# Fitting a helical minibinder to an HxlR-type domain

A binder for this HTH hxlR-type domain-containing protein faces a chemically mixed site. Leucine, valine and phenylalanine side chains lie among amides and charged groups, some on helices and some on loops. The problem is to cover nonpolar surface without stripping water from polar groups that then find no partner.

Target sequence: MPAKKARFIPLSDRKAYHRFEDVIGCKWSTLVVAAVSQGVTRPGELERYIPGISTKVLNERLRKLVDFQVLSRTEQSGLPARVDYALTDNGTKLAALLEQVRLLNAQHPDPAS

Starting minibinder, 63 residues: MTVNEEFERLYREFMDFAERNRKSPYIRRLARIIREMRKVFKTPPQREFMIEILLEVKARLMN

The predicted pose of the binder on its target:
């Protein structure tokens, strides 16, 4: 795998999240929330797990999601120092609601009918 | 127009659309999910996030 930034999210999971993005429209924000809900908490891991996202876009989305009170950011001392993102209580509620939309889209591939 | 005012306008617009499309199980379930989001996400930053959601729903499902 030459590019560690690409293709870490399995194809089946990517299809489900893209369909969710198609309905909800918050492409990068929904992908970040879904990844964090799956336990991907560090910026480098997130960048590898979300195909096509640039470092700049990821950092902007993480900052907005913290500002939106969806994520919390912690810096843990150590060698090296570590930054982790986690869902807040409201973020956990959002992730659950986003999962319901994902399941809805899986059940109804033609939402206009 | 404030964030809250814009959110409530878009929320009302979607809910009126959902009422006109009550026969769709997809639209009914989506409306329930969006109603629950409104109850939970009340701060201006959270409402701004909800505005992004409602604008995309409008673009993809209502227009």
């Amino acid at each position: 795998m030459p590019a560690k930034k690409a293709r870490f999210i399995p194809l089946s999971d990517r299809k489900a999240y893209h369909r969710f993005e198609d309905v909800i429209g918050c492409k990068w924000s929904t992908l970040v929330v879904a990844a964090v809900s799956q336990g991907v908490t560090r910026p480098g891991e997130l960048e590898r797990y979300i195909p096509g996202i640039s470092t700049k876009v990821l950092n902007e989305r993480l900052r907005k999601l913290v500002d939106f009170q969806v994520l919390s950011r912690t810096e843990q001392s150590g060698l090296p120092a570590r930054v982790d993102y986690a869902l807040t209580d409201n973020g956990t509620k959002l992730a659950a609601l986003l999962e319901q939309v994902r399941l809805l889209n899986a059940q109804h591939p033609d939402p206009a009918s | 127009m404030t964030v809250n005012e814009e959110f409530e306008r878009l929320y009302r617009e979607f809910m009126d659309f959902a009422e006109r499309n009550r026969k769709s199980p997809y639209i009914r379930r989506l409306a329930r999910i969006i109603r629950e989001m409104r109850k939970v996400f009340k701060t201006p930053p959270q409402r701004e996030f909800m505005i992004e959601i409602l604008l995309e729903v409008k673009a993809r499902l209502m227009n």

All structures and binding effects described here are predicted by computation, and none has been measured in a laboratory.

The starting binder meets the target mainly through its second and third helices. Each trial makes one or two replacements in the current lead, the best binder so far, and is judged against it.

## Helix 2 and its neighbors

The first trial pairs R29->V in helix 2 with T43->Q in the following loop, and the predicted effect is negative. Binder R29 lies against target L104 and hydrogen-bonds to target Q107, while binder T43 only grazes target Q69. Valine cannot make that hydrogen bond, but the variant has no reliable modelled placement, so the cause remains open.

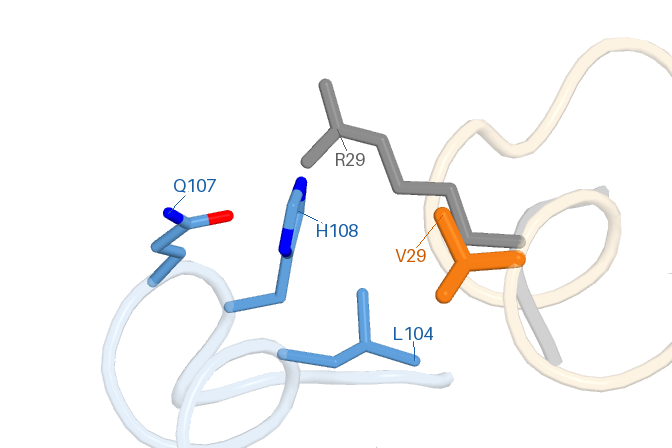
R29->V overlaid on the earlier pose, with the old side chain gray, the new one orange, and target L104, Q107 and H108 blue. Each close-up shows one of several predicted models, with close polar atoms joined by dashes; the text counts only contacts that most of the models share.

I33->L also has a negative predicted effect. Binder I33 nestles among target L97, Q100 and V101. Leucine is equally large but branches farther from the backbone, which suggests that shape matters here, although its own contacts cannot be modelled with confidence.

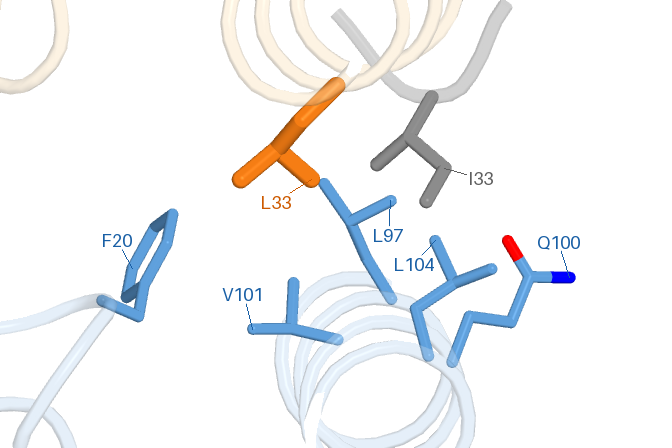
I33->L beside target L97, Q100 and V101.

For E36->V, the prediction is negative. Binder E36 only brushes target L97, and a nonpolar side chain might seem a better neighbor for leucine. The variant's position is uncertain, and so faint an original contact does not explain the loss.

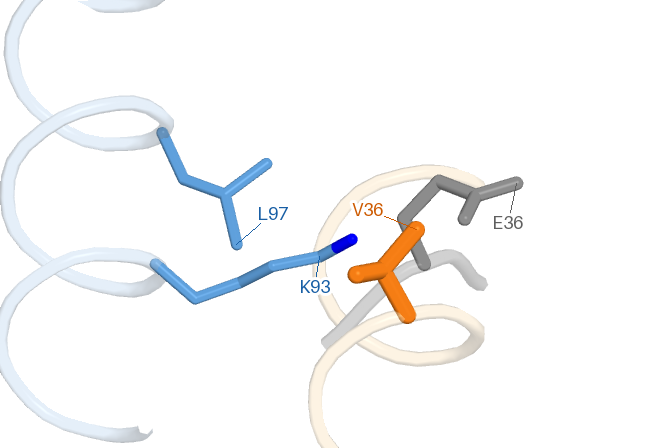
E36->V near target K93 and L97.

Combining M37->W with V57->L in helix 3 gives a negative predicted effect. Binder M37 rests on target L97, and binder V57 just reaches target V23. Both replacements add bulk and may crowd the interface, but no dependable pose shows whether they do.

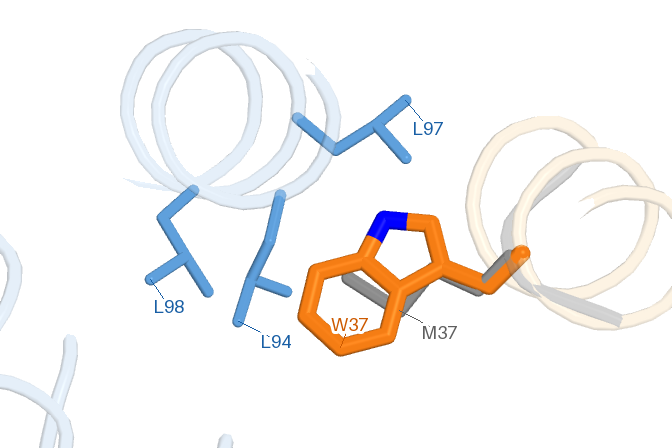
M37->W overlaid on the earlier pose, with target L94, L97 and L98.

The predicted effect of Y26->R with L30->Y is negative. Binder Y26 lies against target L104, H108 and P111 and hydrogen-bonds to target N105, while binder L30 skims target L104. Losing one ring or accommodating the other could be costly, but the variant cannot be placed reliably. The starting design remains the current lead.

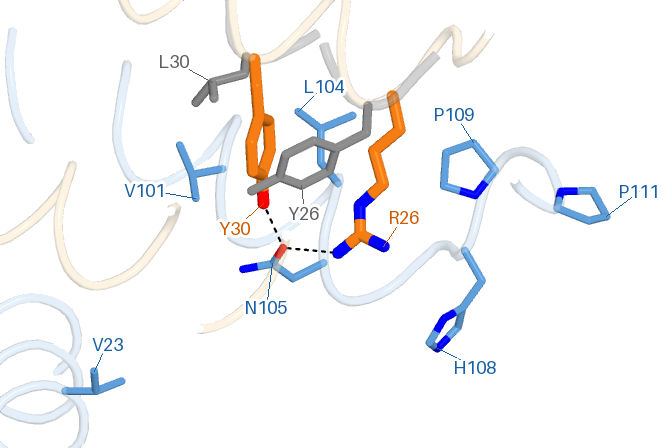
Y26->R and L30->Y among target V101, L104, N105, H108 and P111.

## Helix 3 and the adjoining face of helix 2

E56->G in helix 3 has a positive predicted effect and gives the new current lead. The glutamate lies against target G25, whereas glycine only grazes target F20, and binder E52 loses its salt bridge to target K64. A gain despite these losses suggests that the long glutamate fits poorly against this target loop.

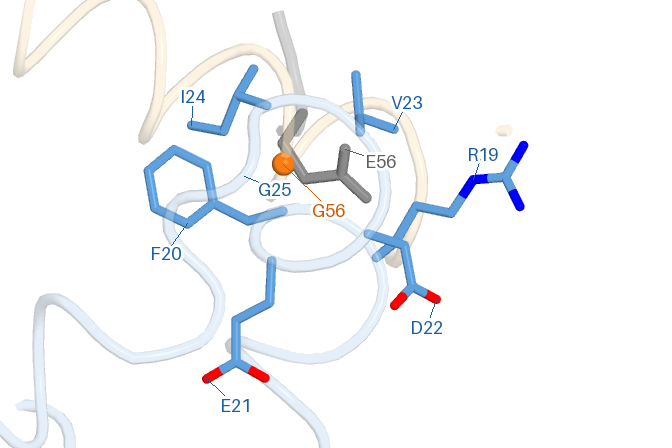
E56->G beside the target stretch from R19 to G25.

With E36->L, the predicted effect is strongly negative. Binder E36 still makes only glancing contact with target L97, and the variant lacks a trustworthy pose. Since valine and leucine both fare worse, glutamate's charge or solvation may matter in a way the contacts do not reveal.

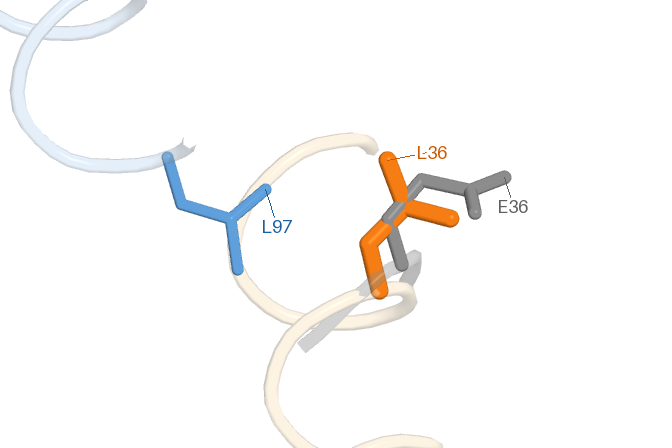
E36->L next to target L97.

The replacement E52->D is negative in its predicted effect. Binder E52 leans on target I24 and F68, while aspartate retains only a light touch on I24. The charge is unchanged, so the likely cost is the reach lost with one methylene group.

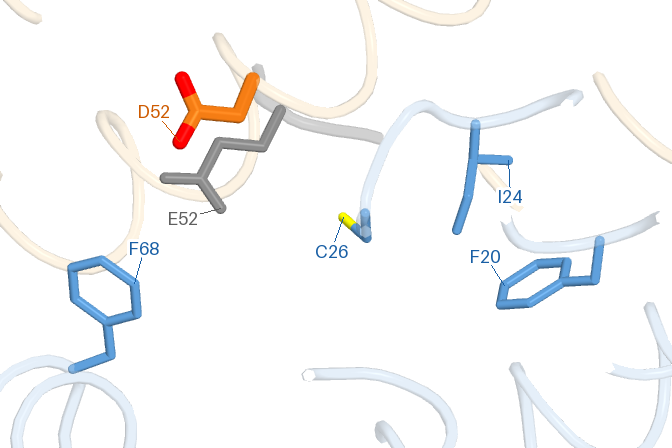
E52->D with target I24, C26 and F68.

R29->E together with I53->Y has a strongly positive predicted effect, and both enter the current lead. Binder position 29 contacts target L104 with either charge. In helix 3, I53 meets target F20, whereas tyrosine spans target F20, E21 and L98. Elsewhere, binder L30 and E36 settle against target F20 and L97 respectively, and binder R32 hydrogen-bonds to target Q100. The ring plausibly bridges the target's loop and helix, though the trial does not separate the two replacements.

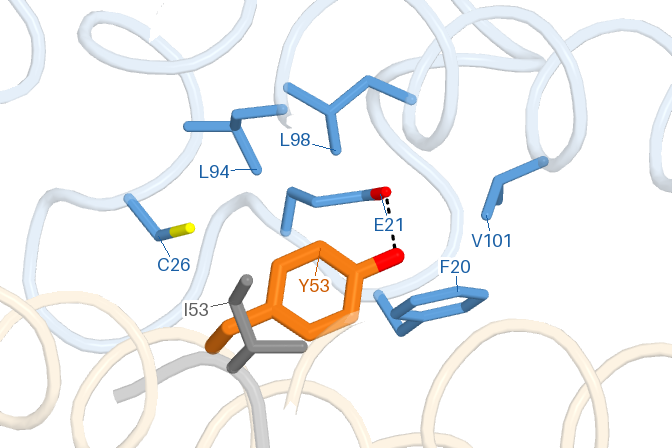
I53->Y among target F20, E21 and L98.

## The connecting loop and the ends of helix 3

For F41->V with A59->Q, the predicted effect is positive, and both are carried forward. In the binder's loop, F41 touches target N90 and L94, while valine keeps only L94. Binder position 59 stays on target V23. Binder M37 gains target L94 and L98, and binder L30 gains target V101, although binder Y53 leaves target E21. A smaller loop residue may let helix 2 seat more closely, but neither replacement is tested alone.

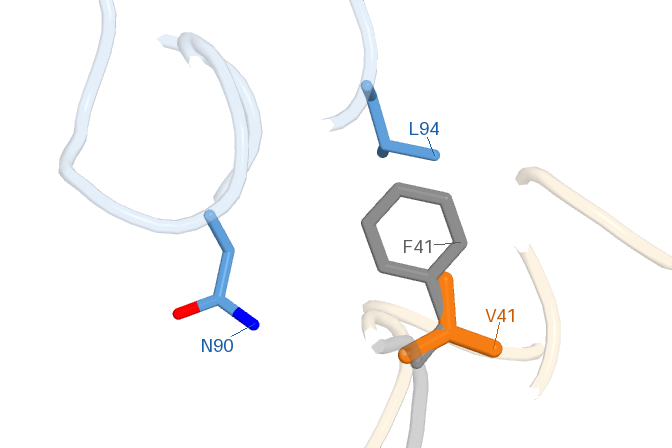
F41->V beside target N90 and L94.

P45->D with L55->M is predicted to be neutral, so the current lead stands. Binder P45 rests on target F68 and Q69; aspartate gives up F68 but hydrogen-bonds to Q69. Methionine loses the contact of binder L55 with target I24. The polar gain may offset the lost packing.

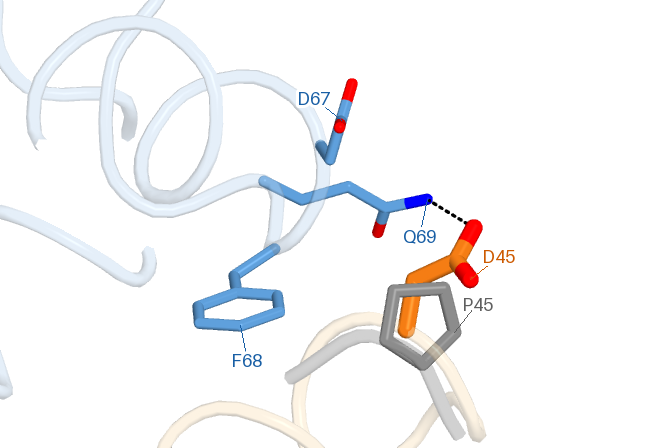
P45->D near target D67, F68 and Q69.

Pairing R32->V with Q59->I leaves the prediction essentially unchanged, and neither is kept. Valine forfeits the hydrogen bond from binder R32 to target Q100, while isoleucine takes over glutamine's contact with target V23. That bond appears dispensable, unless isoleucine compensates for it.

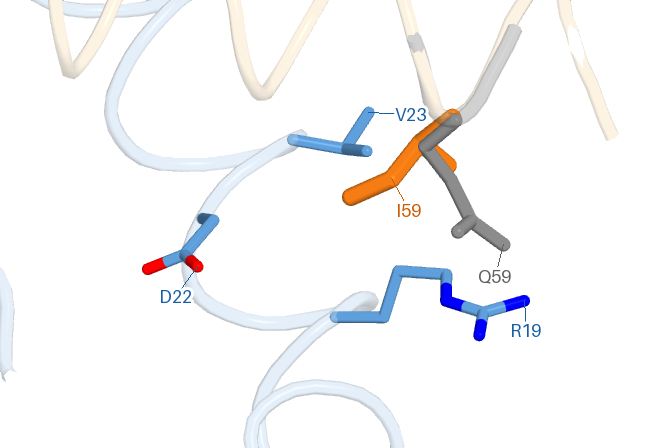
Q59->I with target R19, D22 and V23, the old binder overlaid on the new pose.

## Across the two-helix face

Y26->Q with G56->L has a negative predicted effect. Glutamine keeps the contact with target L104 but loses tyrosine's packing against target H108 and its hydrogen bond to target N105. Leucine merely exchanges glycine's faint contacts with target F20 and I24 for one with target V23. The missing tyrosine is the more visible explanation, though leucine's bulk may contribute.

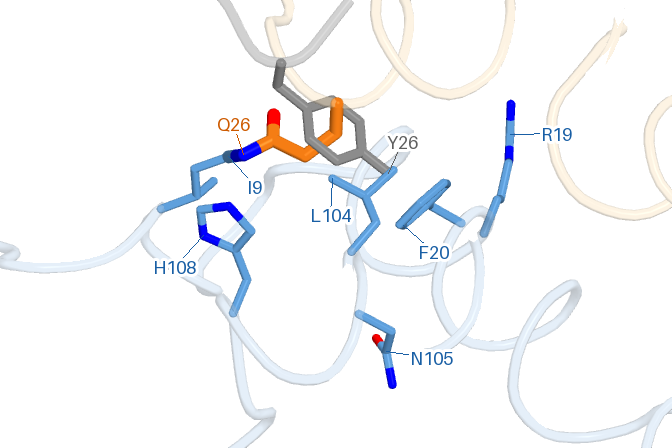
Y26->Q beside target L104, N105 and H108.

When M37->Y accompanies P45->Q, the predicted effect is strongly negative. Binder M37 reaches target L94, L97 and L98, but tyrosine misses L98. Glutamine preserves proline's contacts with target F68 and Q69. Binder L30 and V41 lose target V101 and L94 respectively, and a salt bridge from binder E52 to target R61 disappears. Such scattered losses suggest a disturbed fit, perhaps because a rigid ring cannot follow methionine between the leucines.

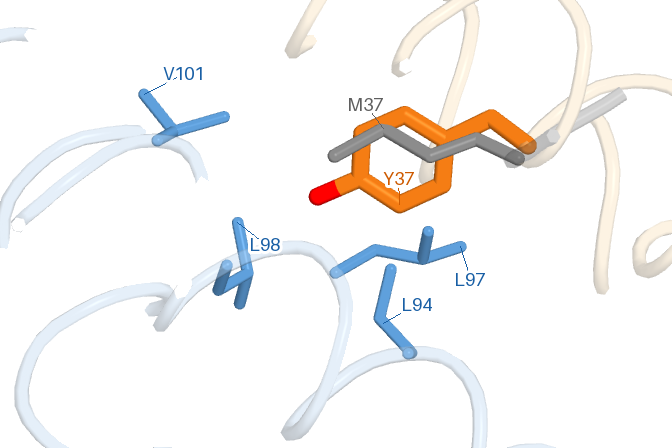
M37->Y against target L94, L97, L98 and V101.

The predicted effect of I33->M with Q59->M is neutral, and the current lead stays. At binder position 33, methionine keeps target Q100 and V101 and trades L97 for L104; position 59 still meets target V23. Among other shifts, binder L61 gains target P111, binder R32 loses its bond to target Q100, and binder E52 approaches the like charge of target D22. Flexibility may let methionine adapt where leucine earlier fares worse.

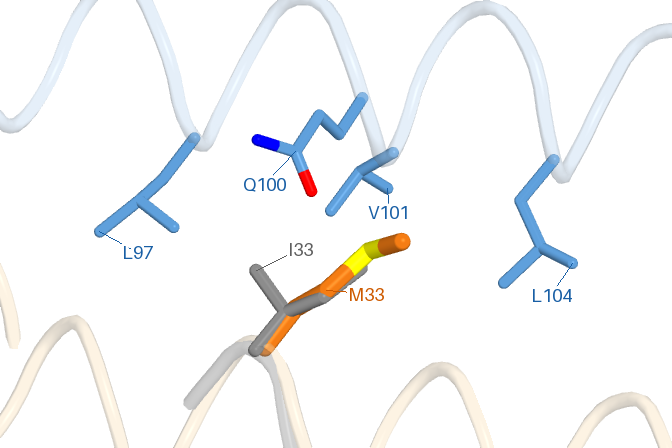
I33->M among target L97, Q100, V101 and L104.

E48->M with L61->A makes no appreciable predicted difference and is not retained. Either side chain at binder position 48 rests on target F68, while alanine loses the contact of binder L61 with target F20. That contact seems nonessential, although a shift in the binder's pose complicates the comparison.

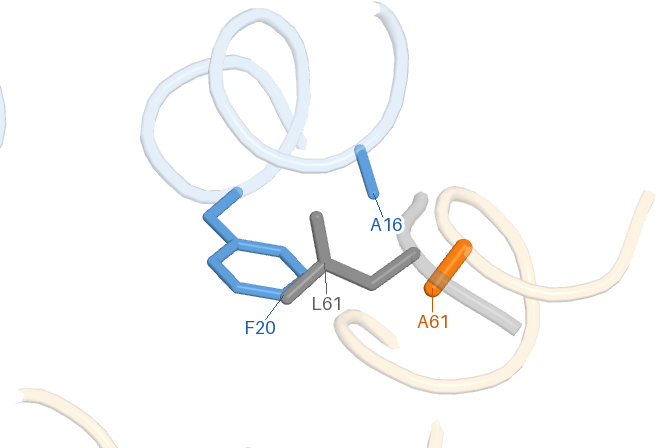
L61->A near target A16 and F20, the old binder overlaid on the new pose.

For T2->S with G56->S, the predicted effect is neutral, leaving the current lead in place. Binder position 2 has no lasting target contact in either form. Serine at 56 reaches target C26, which also exchanges binder E52 for Y53 as a neighbor. There is apparently room for a short side chain here.

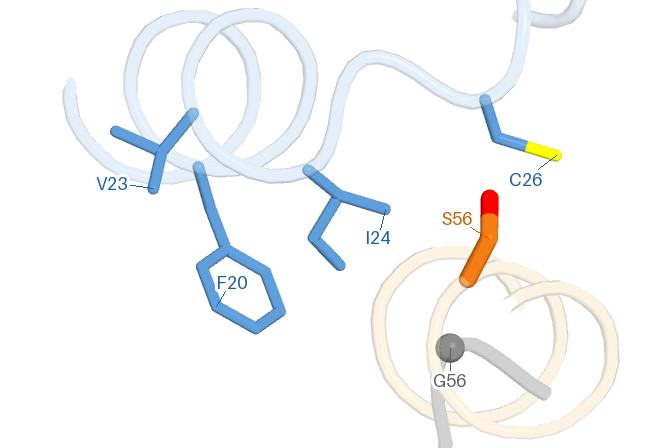
G56->S beside target F20, V23, I24 and C26.

L30->K with G56->D also comes out neutral in the prediction and is set aside. Binder L30 fits against target F20, V101 and L104, whereas lysine only skims target V101, L104 and N105. Aspartate gains packing against target V23 and C26, possibly in compensation. Its tolerance suggests that charge alone does not explain the earlier benefit of removing binder E56.

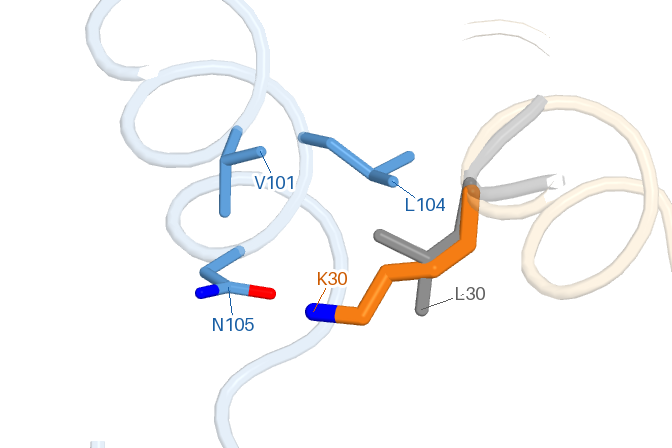
L30->K with target V101, L104 and N105, the old binder overlaid on the new pose.

M37->I with E48->D yields a negative predicted effect. Isoleucine keeps target L94 and L97 but falls short of L98, while aspartate still touches target F68. Binder Q46 loses its hydrogen bond to target Q69, and binder E52 its salt bridge to target R61. Methionine's reach again seems useful, though the shorter acid may share responsibility.

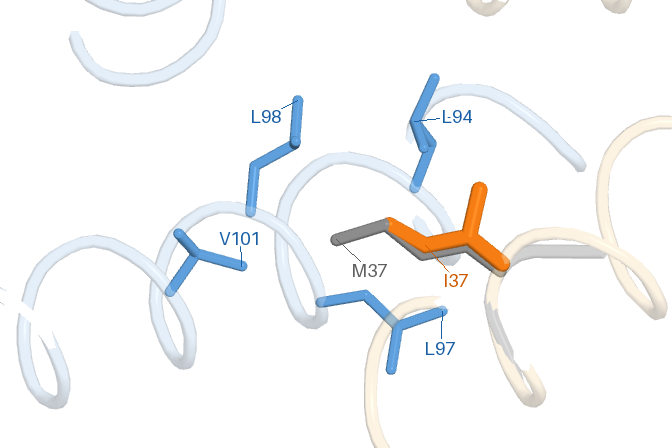
M37->I against target L94, L97, L98 and V101.

## The whole interface

The best design in the series carries R29->E, F41->V, I53->Y, E56->G and A59->Q. Their combined predicted effect relative to the start is strongly positive, and the interface is modelled with confidence.

Final sequence: MTVNEEFERLYREFMDFAERNRKSPYIRELARIIREMRKVVKTPPQREFMIEYLLGVKQRLMN

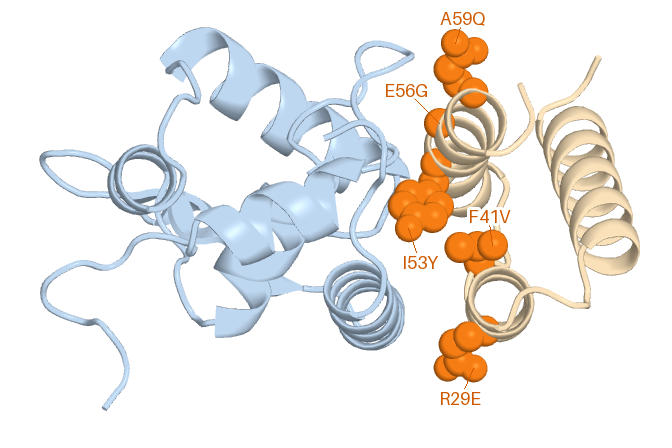
The final complex, with the target pale blue, the binder pale orange, and side chains that differ from the start as orange spheres.

The predictions favor a nonpolar center with well-matched shapes. On binder helix 2, this means slender M37 against target L94, L97 and L98, with I33 and L30 around target V101, and aromatic Y26 bonding to target N105. On helix 3, F49 covers target L65, F68, V70 and L94, although it is never varied, and Y53 links target F20 to L98. Binder Y53 is favored in company with E29, and compact V41 in company with Q59.

Around this center, the predictions favor glutamate at binder positions 36 and 52, the latter long enough to pair with target R61 and K64 in the final model, and glycine or a short polar residue at binder position 56. Position 59 accepts varied side chains. The binder changes to avoid are valine or leucine at 36, leucine at 33 and a shorter acid at 52. On the less direct evidence of paired replacements, the predictions also disfavor rings or branching at 37 and the loss of tyrosine at 26.